Engineer: A glycine, the residue with no side chain, sits in one of the helices where this nanobody meets its target, a SWIM zinc finger family protein from Selenomonadaceae.

The target sequence is: MRKVYQVTGSHGTPYEVVLTDEDGVLRAHCTCPAGSFGTLCKHVLRIIGENQEAYQALKQHGLSDYYDQFLTKNAEAEKLKREAAIYKKNLARKLLG

The starting nanobody is: QVQLVESGGGLVQAGGSLRLSCAASGFTSSIKLMGWYRQAPGKEREFVAAINLFIGATYYADSVKGRFTISRDNAKNTVYLQMNSLKPEDTAVYYCAVATEFGFLGEGDFDYWGQGTQVTVSS

This is the structural model for those sequences.
């Protein structure tokens, strides 16, 4: 099974996200620069969140927990980065005058 | 015109329960994600729970998983947060948040915020 999703990059550049399920192996690819380099890009991640079919494909292959954990860990990581920045700013105020 | 109205906050004893509601109105585009953030005095606002209205998936911060449940009313743009086994560290202002574009549950991925409702858990 092969499904193609149209996505738009930051400058309006069209990209495609391709999901394939062949012999029980789910694969994803995006034609954007990051995807062409072999990176799991934001476009693939957005397609999973936008499409029931894509999310269910992950779930059927036991992969949806990885996706869900990424989202929750991303939320926690952003909070921790903001907290660290506050401590760094306060230290800078003391050390640099 | 766009409104997010939180309700259900209050004072409760540790071990108790509260149910928060958030009603969204006035949106002209689809609501994609709805969720709850909280902010305790002197701390950064933190993620609590969210629901993806398109795929139905729910997400929880580790600190509330197993105690809090997010749900929605499919007939309305309303979400609920059932908070059980409340602890003093759950004391915070709870904010409803809405995203009209898909994102990754970062605070910046939500473009509309409610005014907040106070939850106070006494020991």
């Amino acid at each position: 099974m092969r499904k193609v999703y149209q996505v738009t990059g930051s400058h309006g550049t069209p990209y495609e996200v391709v999901l394939t399920d062949e012999d029980g192996v789910l694969r994803a690819h995006c034609t954007c620069p990051a995807g062409s380099f072999g990176t799991l890009c934001k476009h693939v991640l957005r397609i999973i969140g936008e499409n029931q079919e894509a999310y269910q494909a992950l779930k059927q292959h036991g992969l949806s927990d990885y996706y869900d954990q990424f989202l929750t860990k991303n939320a926690e990581a952003e909070k921790l980065k903001r907290e660290a920045a506050i401590y760094k700013k306060n230290l800078a105020r003391k050390l640099l005058g | 015109q766009v409104q997010l109205v939180e309700s259900g906050g209050g004072l409760v004893q540790a071990g108790g329960s509260l149910r928060l509601s958030c009603a969204a109105s006035g949106f002209t585009s689809s609501i994609k994600l709805m969720g709850w953030y909280r902010q305790a005095p002197g701390k950064e606002r933190e993620f609590v729970a969210a629901i993806n209205l398109f795929i139905g998936a729910t997400y929880y911060a580790d600190s509330v998983k197993g105690r809090f449940t997010i749900s929605r009313d499919n007939a309305k743009n309303t979400v609920y947060l059932q908070m059980n086994s409340l602890k003093p560290e759950d004391t915070a202002v709870y904010y409803c948040a809405v995203a009209t574009e898909f994102g990754f549950l970062g605070e910046g991925d939500f473009d509309y915020w409610g005014q907040g409702t106070q939850v106070t858990v006494s020991s």

Numbering runs sequentially along each chain, without an antibody scheme. How do the two fit together?

Analyst: Every structure and outcome here is computed rather than measured. The binder's CDR2 and CDR3 lie against that glycine, the target's G49, and against a helical face that includes its F70 and L71. The binder's framework residues E44, E46 and D62 form salt bridges with the target's R82, K79 and K73, respectively.

Engineer: With the starting nanobody as the working design, what does L105F do in CDR3?

Analyst: It is expected to leave affinity about the same. Leucine and phenylalanine both rest against the target's L71, so the ring appears to add little to an existing hydrophobic contact. L105 stays.

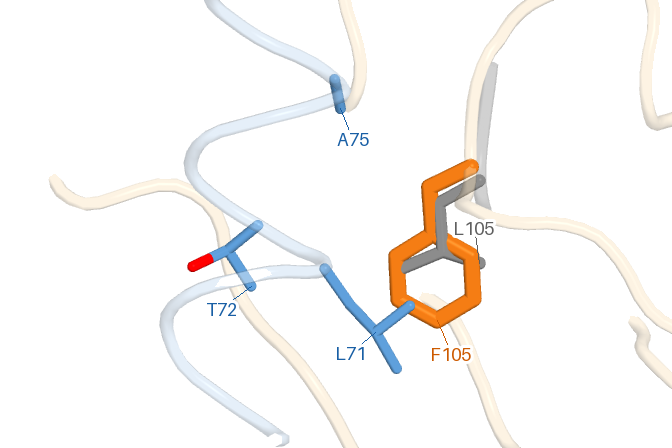
The L105F edit near the target's L71, T72 and A75, with the old side chain in gray, the new one in orange and target residues in blue. Here and below, any dashes link polar atoms that lie close in one sampled model; the text follows the consensus of the predictions, so the two can differ.

Engineer: What about Y59T in CDR2 together with G103R in CDR3?

Analyst: The calculation strongly disfavors this mutant, and no reliable complex emerges. The binder's Y59 lies against the target's D68 and L71, while its G103 only grazes L71. Threonine may be too short to cover that surface, or arginine too bulky for the loop, but the pair cannot be separated. Neither is kept.

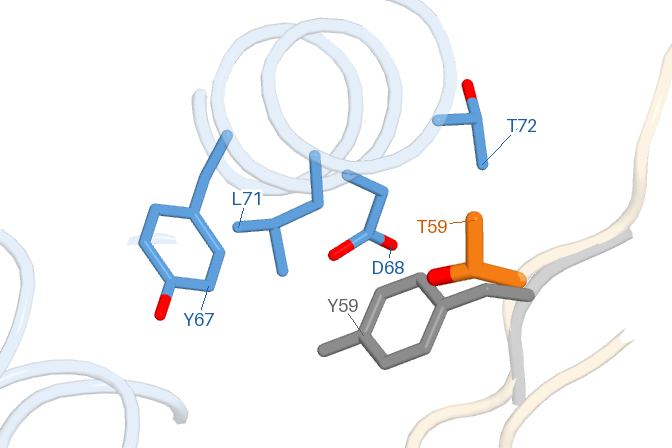
Y59T near the target's Y67, D68, L71 and T72, with the mutant overlaid on the working design's pose.

Engineer: And I55T in CDR2?

Analyst: That edit is expected to reduce affinity. Isoleucine touches the target's G49, Q52 and Y55, whereas threonine loses G49. A glycine leaves the helix backbone exposed, and a smaller, more polar side chain probably covers it less well. I55 remains.

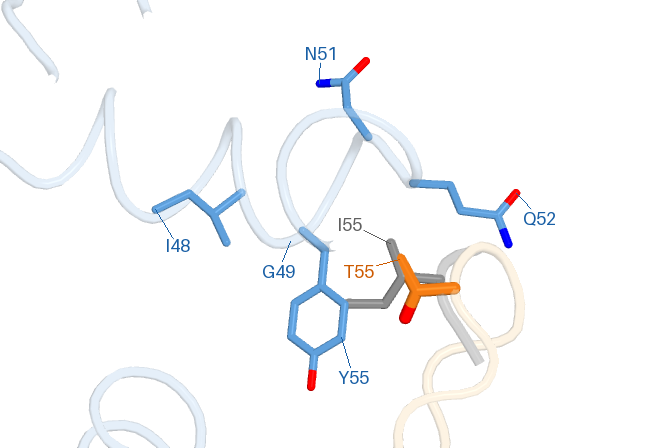
I55T beside the target's G49, Q52 and Y55.

Engineer: How do F102V and G106N fare together in CDR3?

Analyst: The calculation favors them. Valine keeps phenylalanine's contacts with the target's G49 and E50 and adds a backbone hydrogen bond to E50. Asparagine hydrogen-bonds to the target's N74 and leans on E78, both of which glycine hardly reaches. The binder's K32 also gains a salt bridge to E50, though its I55 leaves the target's Q52. The loop may be better anchored, but neither edit can take the credit alone. Both enter the working design.

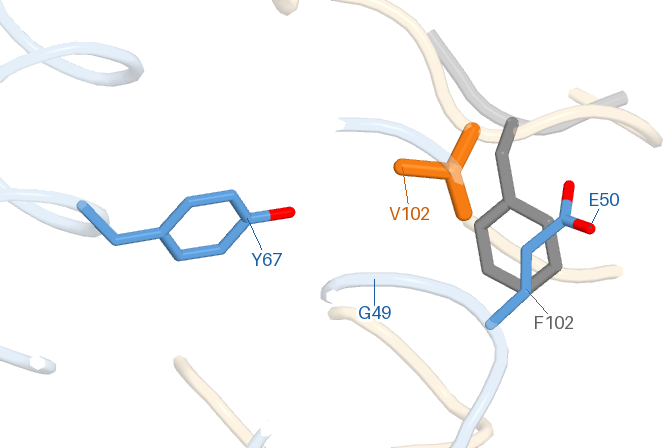
F102V with the target's G49, E50 and Y67.

Engineer: What happens with A57D in CDR2?

Analyst: It is expected to reduce affinity sharply, and the model finds no convincing placement for the binder. Alanine sits against the target's Y55, with the target's D68 nearby. A carboxylate there would plausibly lose water and face a like charge. The working design keeps A57.

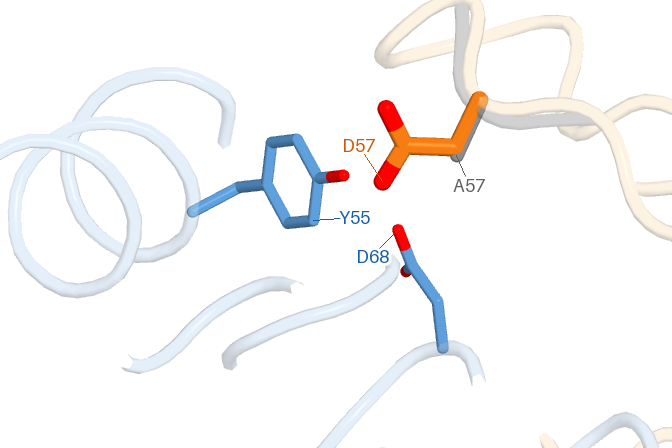
A57D near the target's Y55 and D68, with the mutant superimposed on the working design's pose.

Engineer: What does F54I do in the same loop?

Analyst: This edit is expected to enhance affinity. Both side chains contact the target's E50, so the visible changes lie elsewhere. The binder's Y59 gains a hydrogen bond to the target's D68, and its E101 settles against the target's R46. Meanwhile, two framework contacts and the backbone hydrogen bond from the binder's F104 to the target's N74 disappear. A compact side chain may let the binder seat better, though these contacts do not settle the reason. I54 is carried forward.

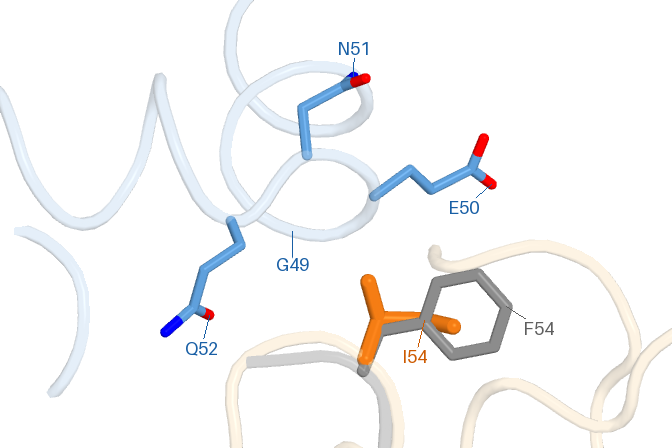
F54I alongside the target's G49, E50, N51 and Q52.

Engineer: And changing that position again, with I54R?

Analyst: Arginine is disfavored by the calculation. It still touches the target's E50 and hydrogen-bonds to its backbone, but forms no salt bridge. CDR3 gains hydrogen bonds to the target's N74 and E78, while the binder's E101 no longer rests on the target's R46. Extra hydrogen bonds evidently do not guarantee a better prediction. Since isoleucine outperforms both phenylalanine and arginine, compactness may matter here, and I54 stays.

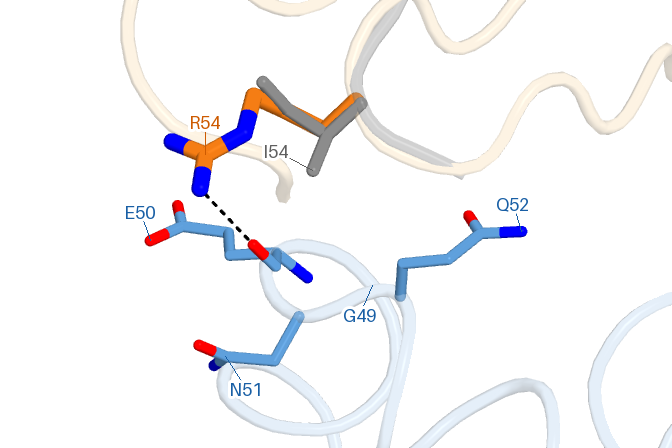
I54R alongside the target's G49, E50, N51 and Q52.

Engineer: What does L105F do in the current working design?

Analyst: Again the calculation is essentially indifferent. Either side chain meets the target's L71, and a hydrogen bond gained between the binder's N106 and the target's N74 brings no clear benefit. Leucine is retained.

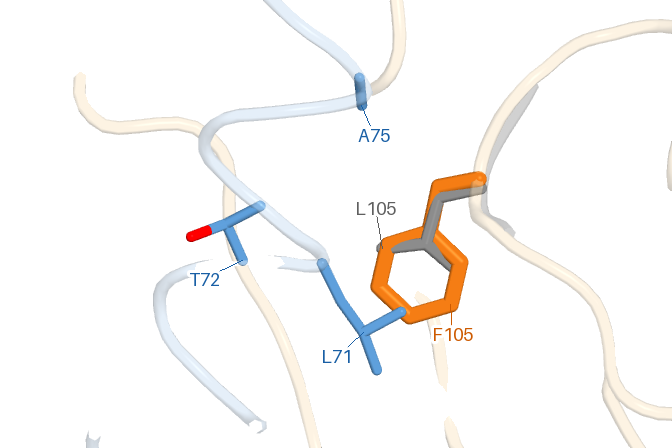
L105F near the target's L71, T72 and A75.

Engineer: How about I55S in CDR2?

Analyst: A large drop in affinity is expected. Serine keeps the contact with the target's Y55 but, like threonine, loses G49. The binder's I54 and A57 pick up contacts with the target's Q52 and Y55, apparently without compensating. This supports the inference that position 55 needs enough nonpolar bulk to cover the glycine. The edit is dropped.

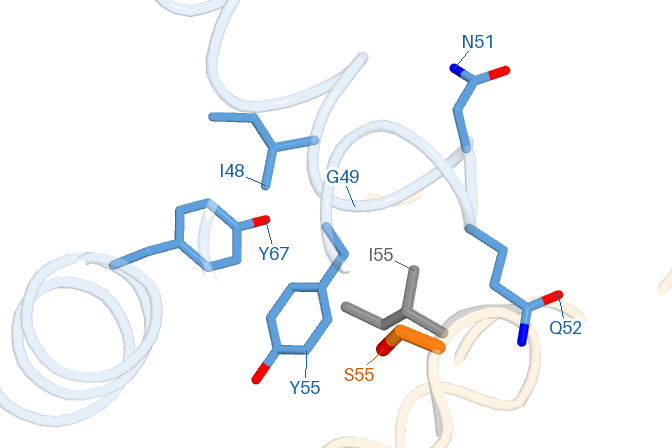
I55S with the target's G49, Q52, Y55 and Y67.

Engineer: What is the result of F104K in CDR3?

Analyst: It is heavily disfavored by the calculation, which yields no trustworthy bound arrangement. Phenylalanine nestles against the target's K42, L45 and F70. Lysine would put a positive charge into a largely hydrophobic patch beside another lysine, a likely reason for the loss. The working design is unchanged.

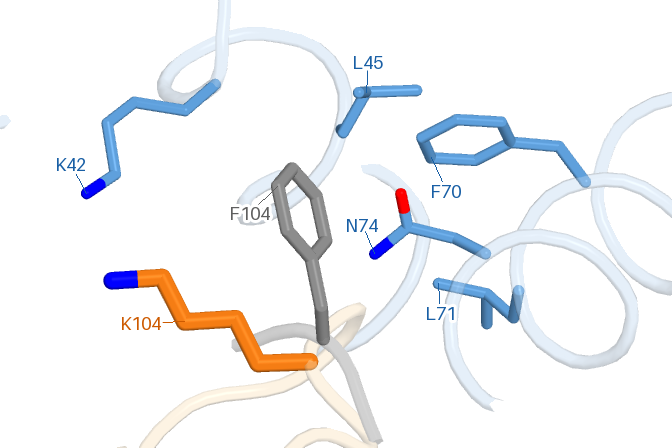
F104K among the target's K42, L45, F70, L71 and N74, with the mutant laid onto the working design's pose.

Engineer: What about A57Y in CDR2 with N106M in CDR3?

Analyst: Together they are expected to reduce affinity. Alanine by now only brushes the target's Y55 and D68, while tyrosine presses on D68. Methionine keeps asparagine's contact with the target's E78 and also touches N74, though it lacks the amide for hydrogen bonding. The CDR3 backbone gains hydrogen bonds, but the binder's E107 comes close to the like-charged E78 on the target. That repulsion or either larger side chain could be responsible. Neither edit is adopted.

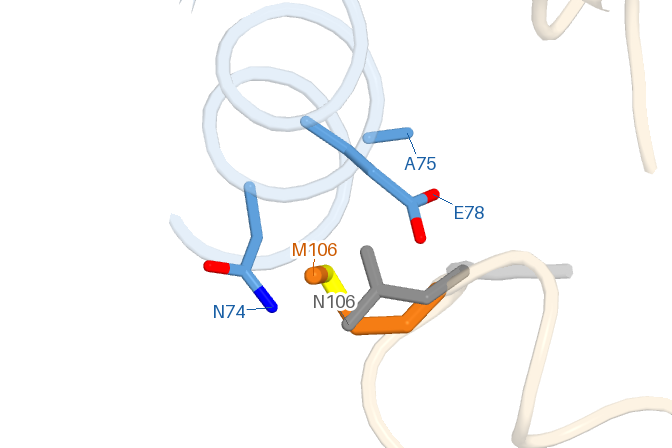
N106M beside the target's N74, A75 and E78.

Engineer: And K32F in CDR1?

Analyst: That mutant is expected to reduce affinity substantially. Lysine forms a salt bridge with the target's E50, despite lying near the target's positive R46. Phenylalanine still touches E50 but cannot pair with its charge. The binder's I54 also loses its contact with E50, its V102 loses the backbone hydrogen bond, and its E101 no longer rests on the target's R46. The salt bridge seems to hold this cluster together, so K32 stays.

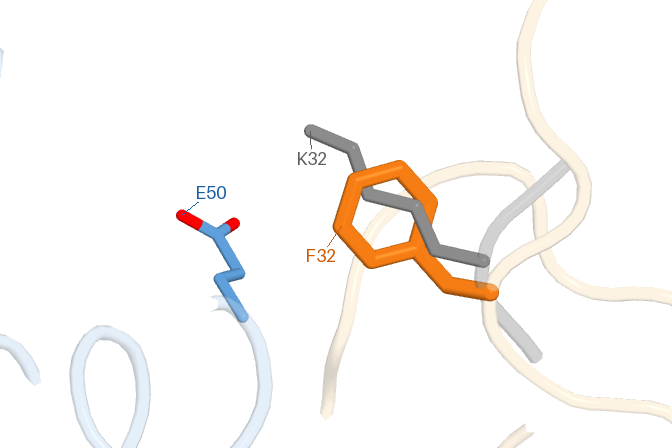
K32F next to the target's E50.

Engineer: How does I55K in CDR2 combine with V102Y in CDR3?

Analyst: The calculation disfavors the pair by a wide margin and gives no dependable pose. The binder's I55 and V102 both cover the target's G49, with I55 also on the target's Y55 and V102 bonded through its backbone to the target's E50. A charge or a large ring could disturb that close fit, and it is unclear which matters more. Both edits are set aside.

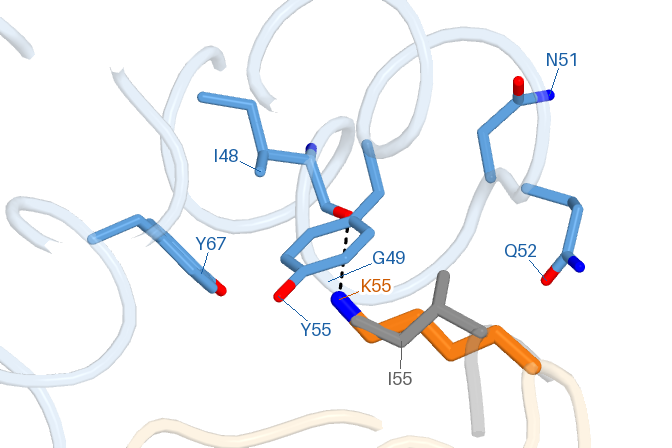
I55K near the target's G49, Q52, Y55 and Y67.

Engineer: What does F104M do in CDR3?

Analyst: Methionine is expected to enhance affinity. It keeps the contacts with the target's L45 and F70, trades K42 for L71, and restores the backbone hydrogen bond to N74. The binder's L105, E44 and A61 also gain contacts with the target's A75, R82 and E76, respectively. A flexible nonpolar chain may fit this patch better than a rigid ring, without the charge that lysine brings. M104 joins the working design.

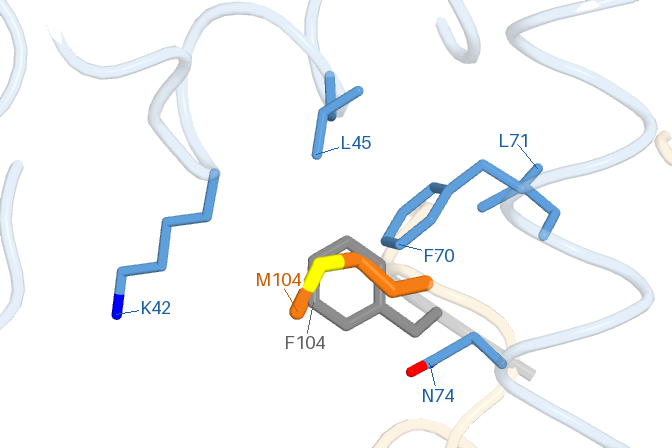
F104M among the target's K42, L45, F70, L71 and N74.

Engineer: What about E101Q, also in CDR3?

Analyst: No appreciable change in affinity is expected. Glutamine gives up glutamate's salt bridge to the target's R46 but still lies against it. That charge pair appears dispensable, perhaps because water competes for it. The working design retains E101.

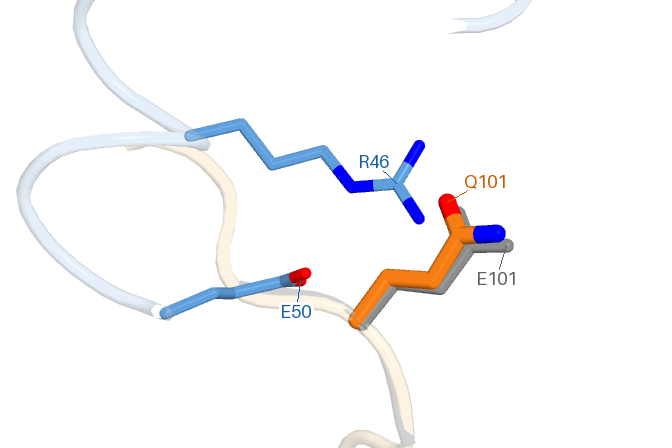
E101Q beside the target's R46 and E50.

Engineer: And E107G, further along the loop?

Analyst: The calculation treats it as roughly neutral. Glycine keeps the backbone hydrogen bond to the target's E78 but loses glutamate's salt bridge to the target's R82. The binder's M104 and N106 also slip off the target's L71 and E78. The side chain seems to contribute little overall, possibly because the binder's E44 already pairs with R82. E107 is left in place.

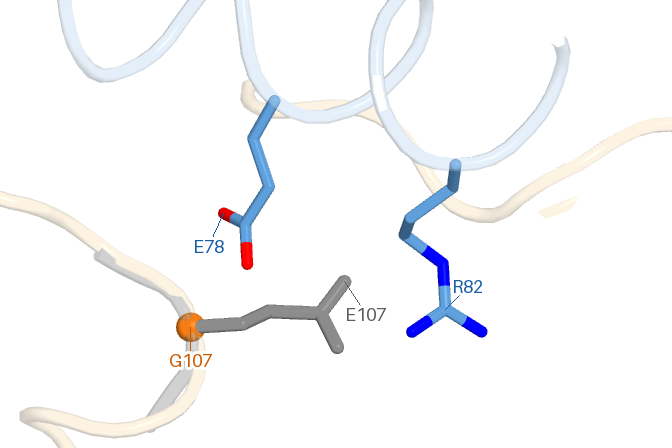
E107G near the target's E78 and R82.

Engineer: What does I55L do in CDR2?

Analyst: Predicted affinity stays about level. Leucine covers the target's G49 and Y55 as isoleucine does and adds Q52, while the binder's M104 loses the target's L71. Unlike serine and threonine, it preserves the size and nonpolar character this position seems to need. I55 stays.

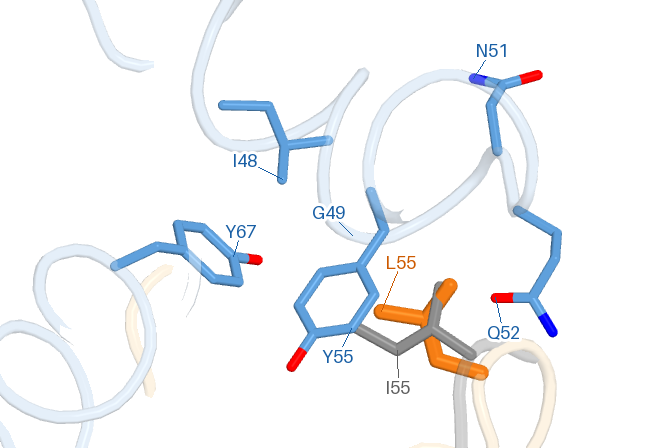
I55L with the target's G49, Q52, Y55 and Y67.

Engineer: Which design comes out best overall?

Analyst: The one carrying F54I, F102V, F104M and G106N. The calculation favors it far above the start and models its interface with confidence.

Its sequence is: QVQLVESGGGLVQAGGSLRLSCAASGFTSSIKLMGWYRQAPGKEREFVAAINLIIGATYYADSVKGRFTISRDNAKNTVYLQMNSLKPEDTAVYYCAVATEVGMLNEGDFDYWGQGTQVTVSS

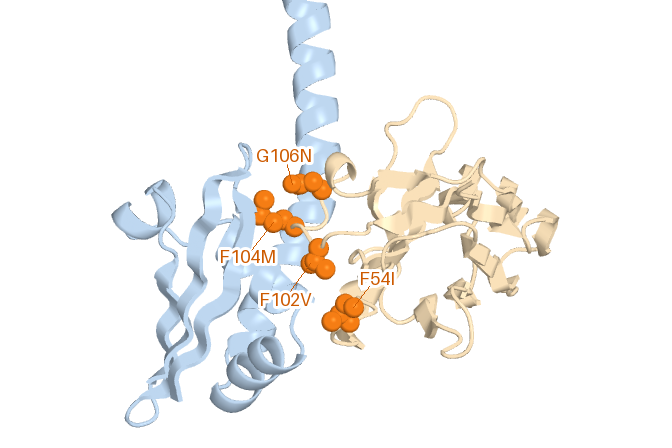
The whole final complex, with the target in pale blue, the binder in pale orange and the side chains that differ from the start as orange spheres.

Engineer: So what does this target want from a binder?

Analyst: The predictions favor close nonpolar cover over the target's G49, with isoleucine or leucine at binder position 55. Beside the target's E50, they favor a positive K32 and a compact I54 on the binder. The target's L45, F70 and L71 patch suits a hydrophobic residue at binder position 104, methionine being the best of those tried. The binder's V102 and N106 are favored as a pair. Its Y59 and framework salt bridges persist in the final model, though none is tested alone.

There is more freedom at binder positions 101, 105 and 107, where the edits tried make little predicted difference. The predictions argue against small polar residues at binder position 55, aspartate at 57, arginine at 54, lysine at 104 and replacing the charge at 32 with a nonpolar ring.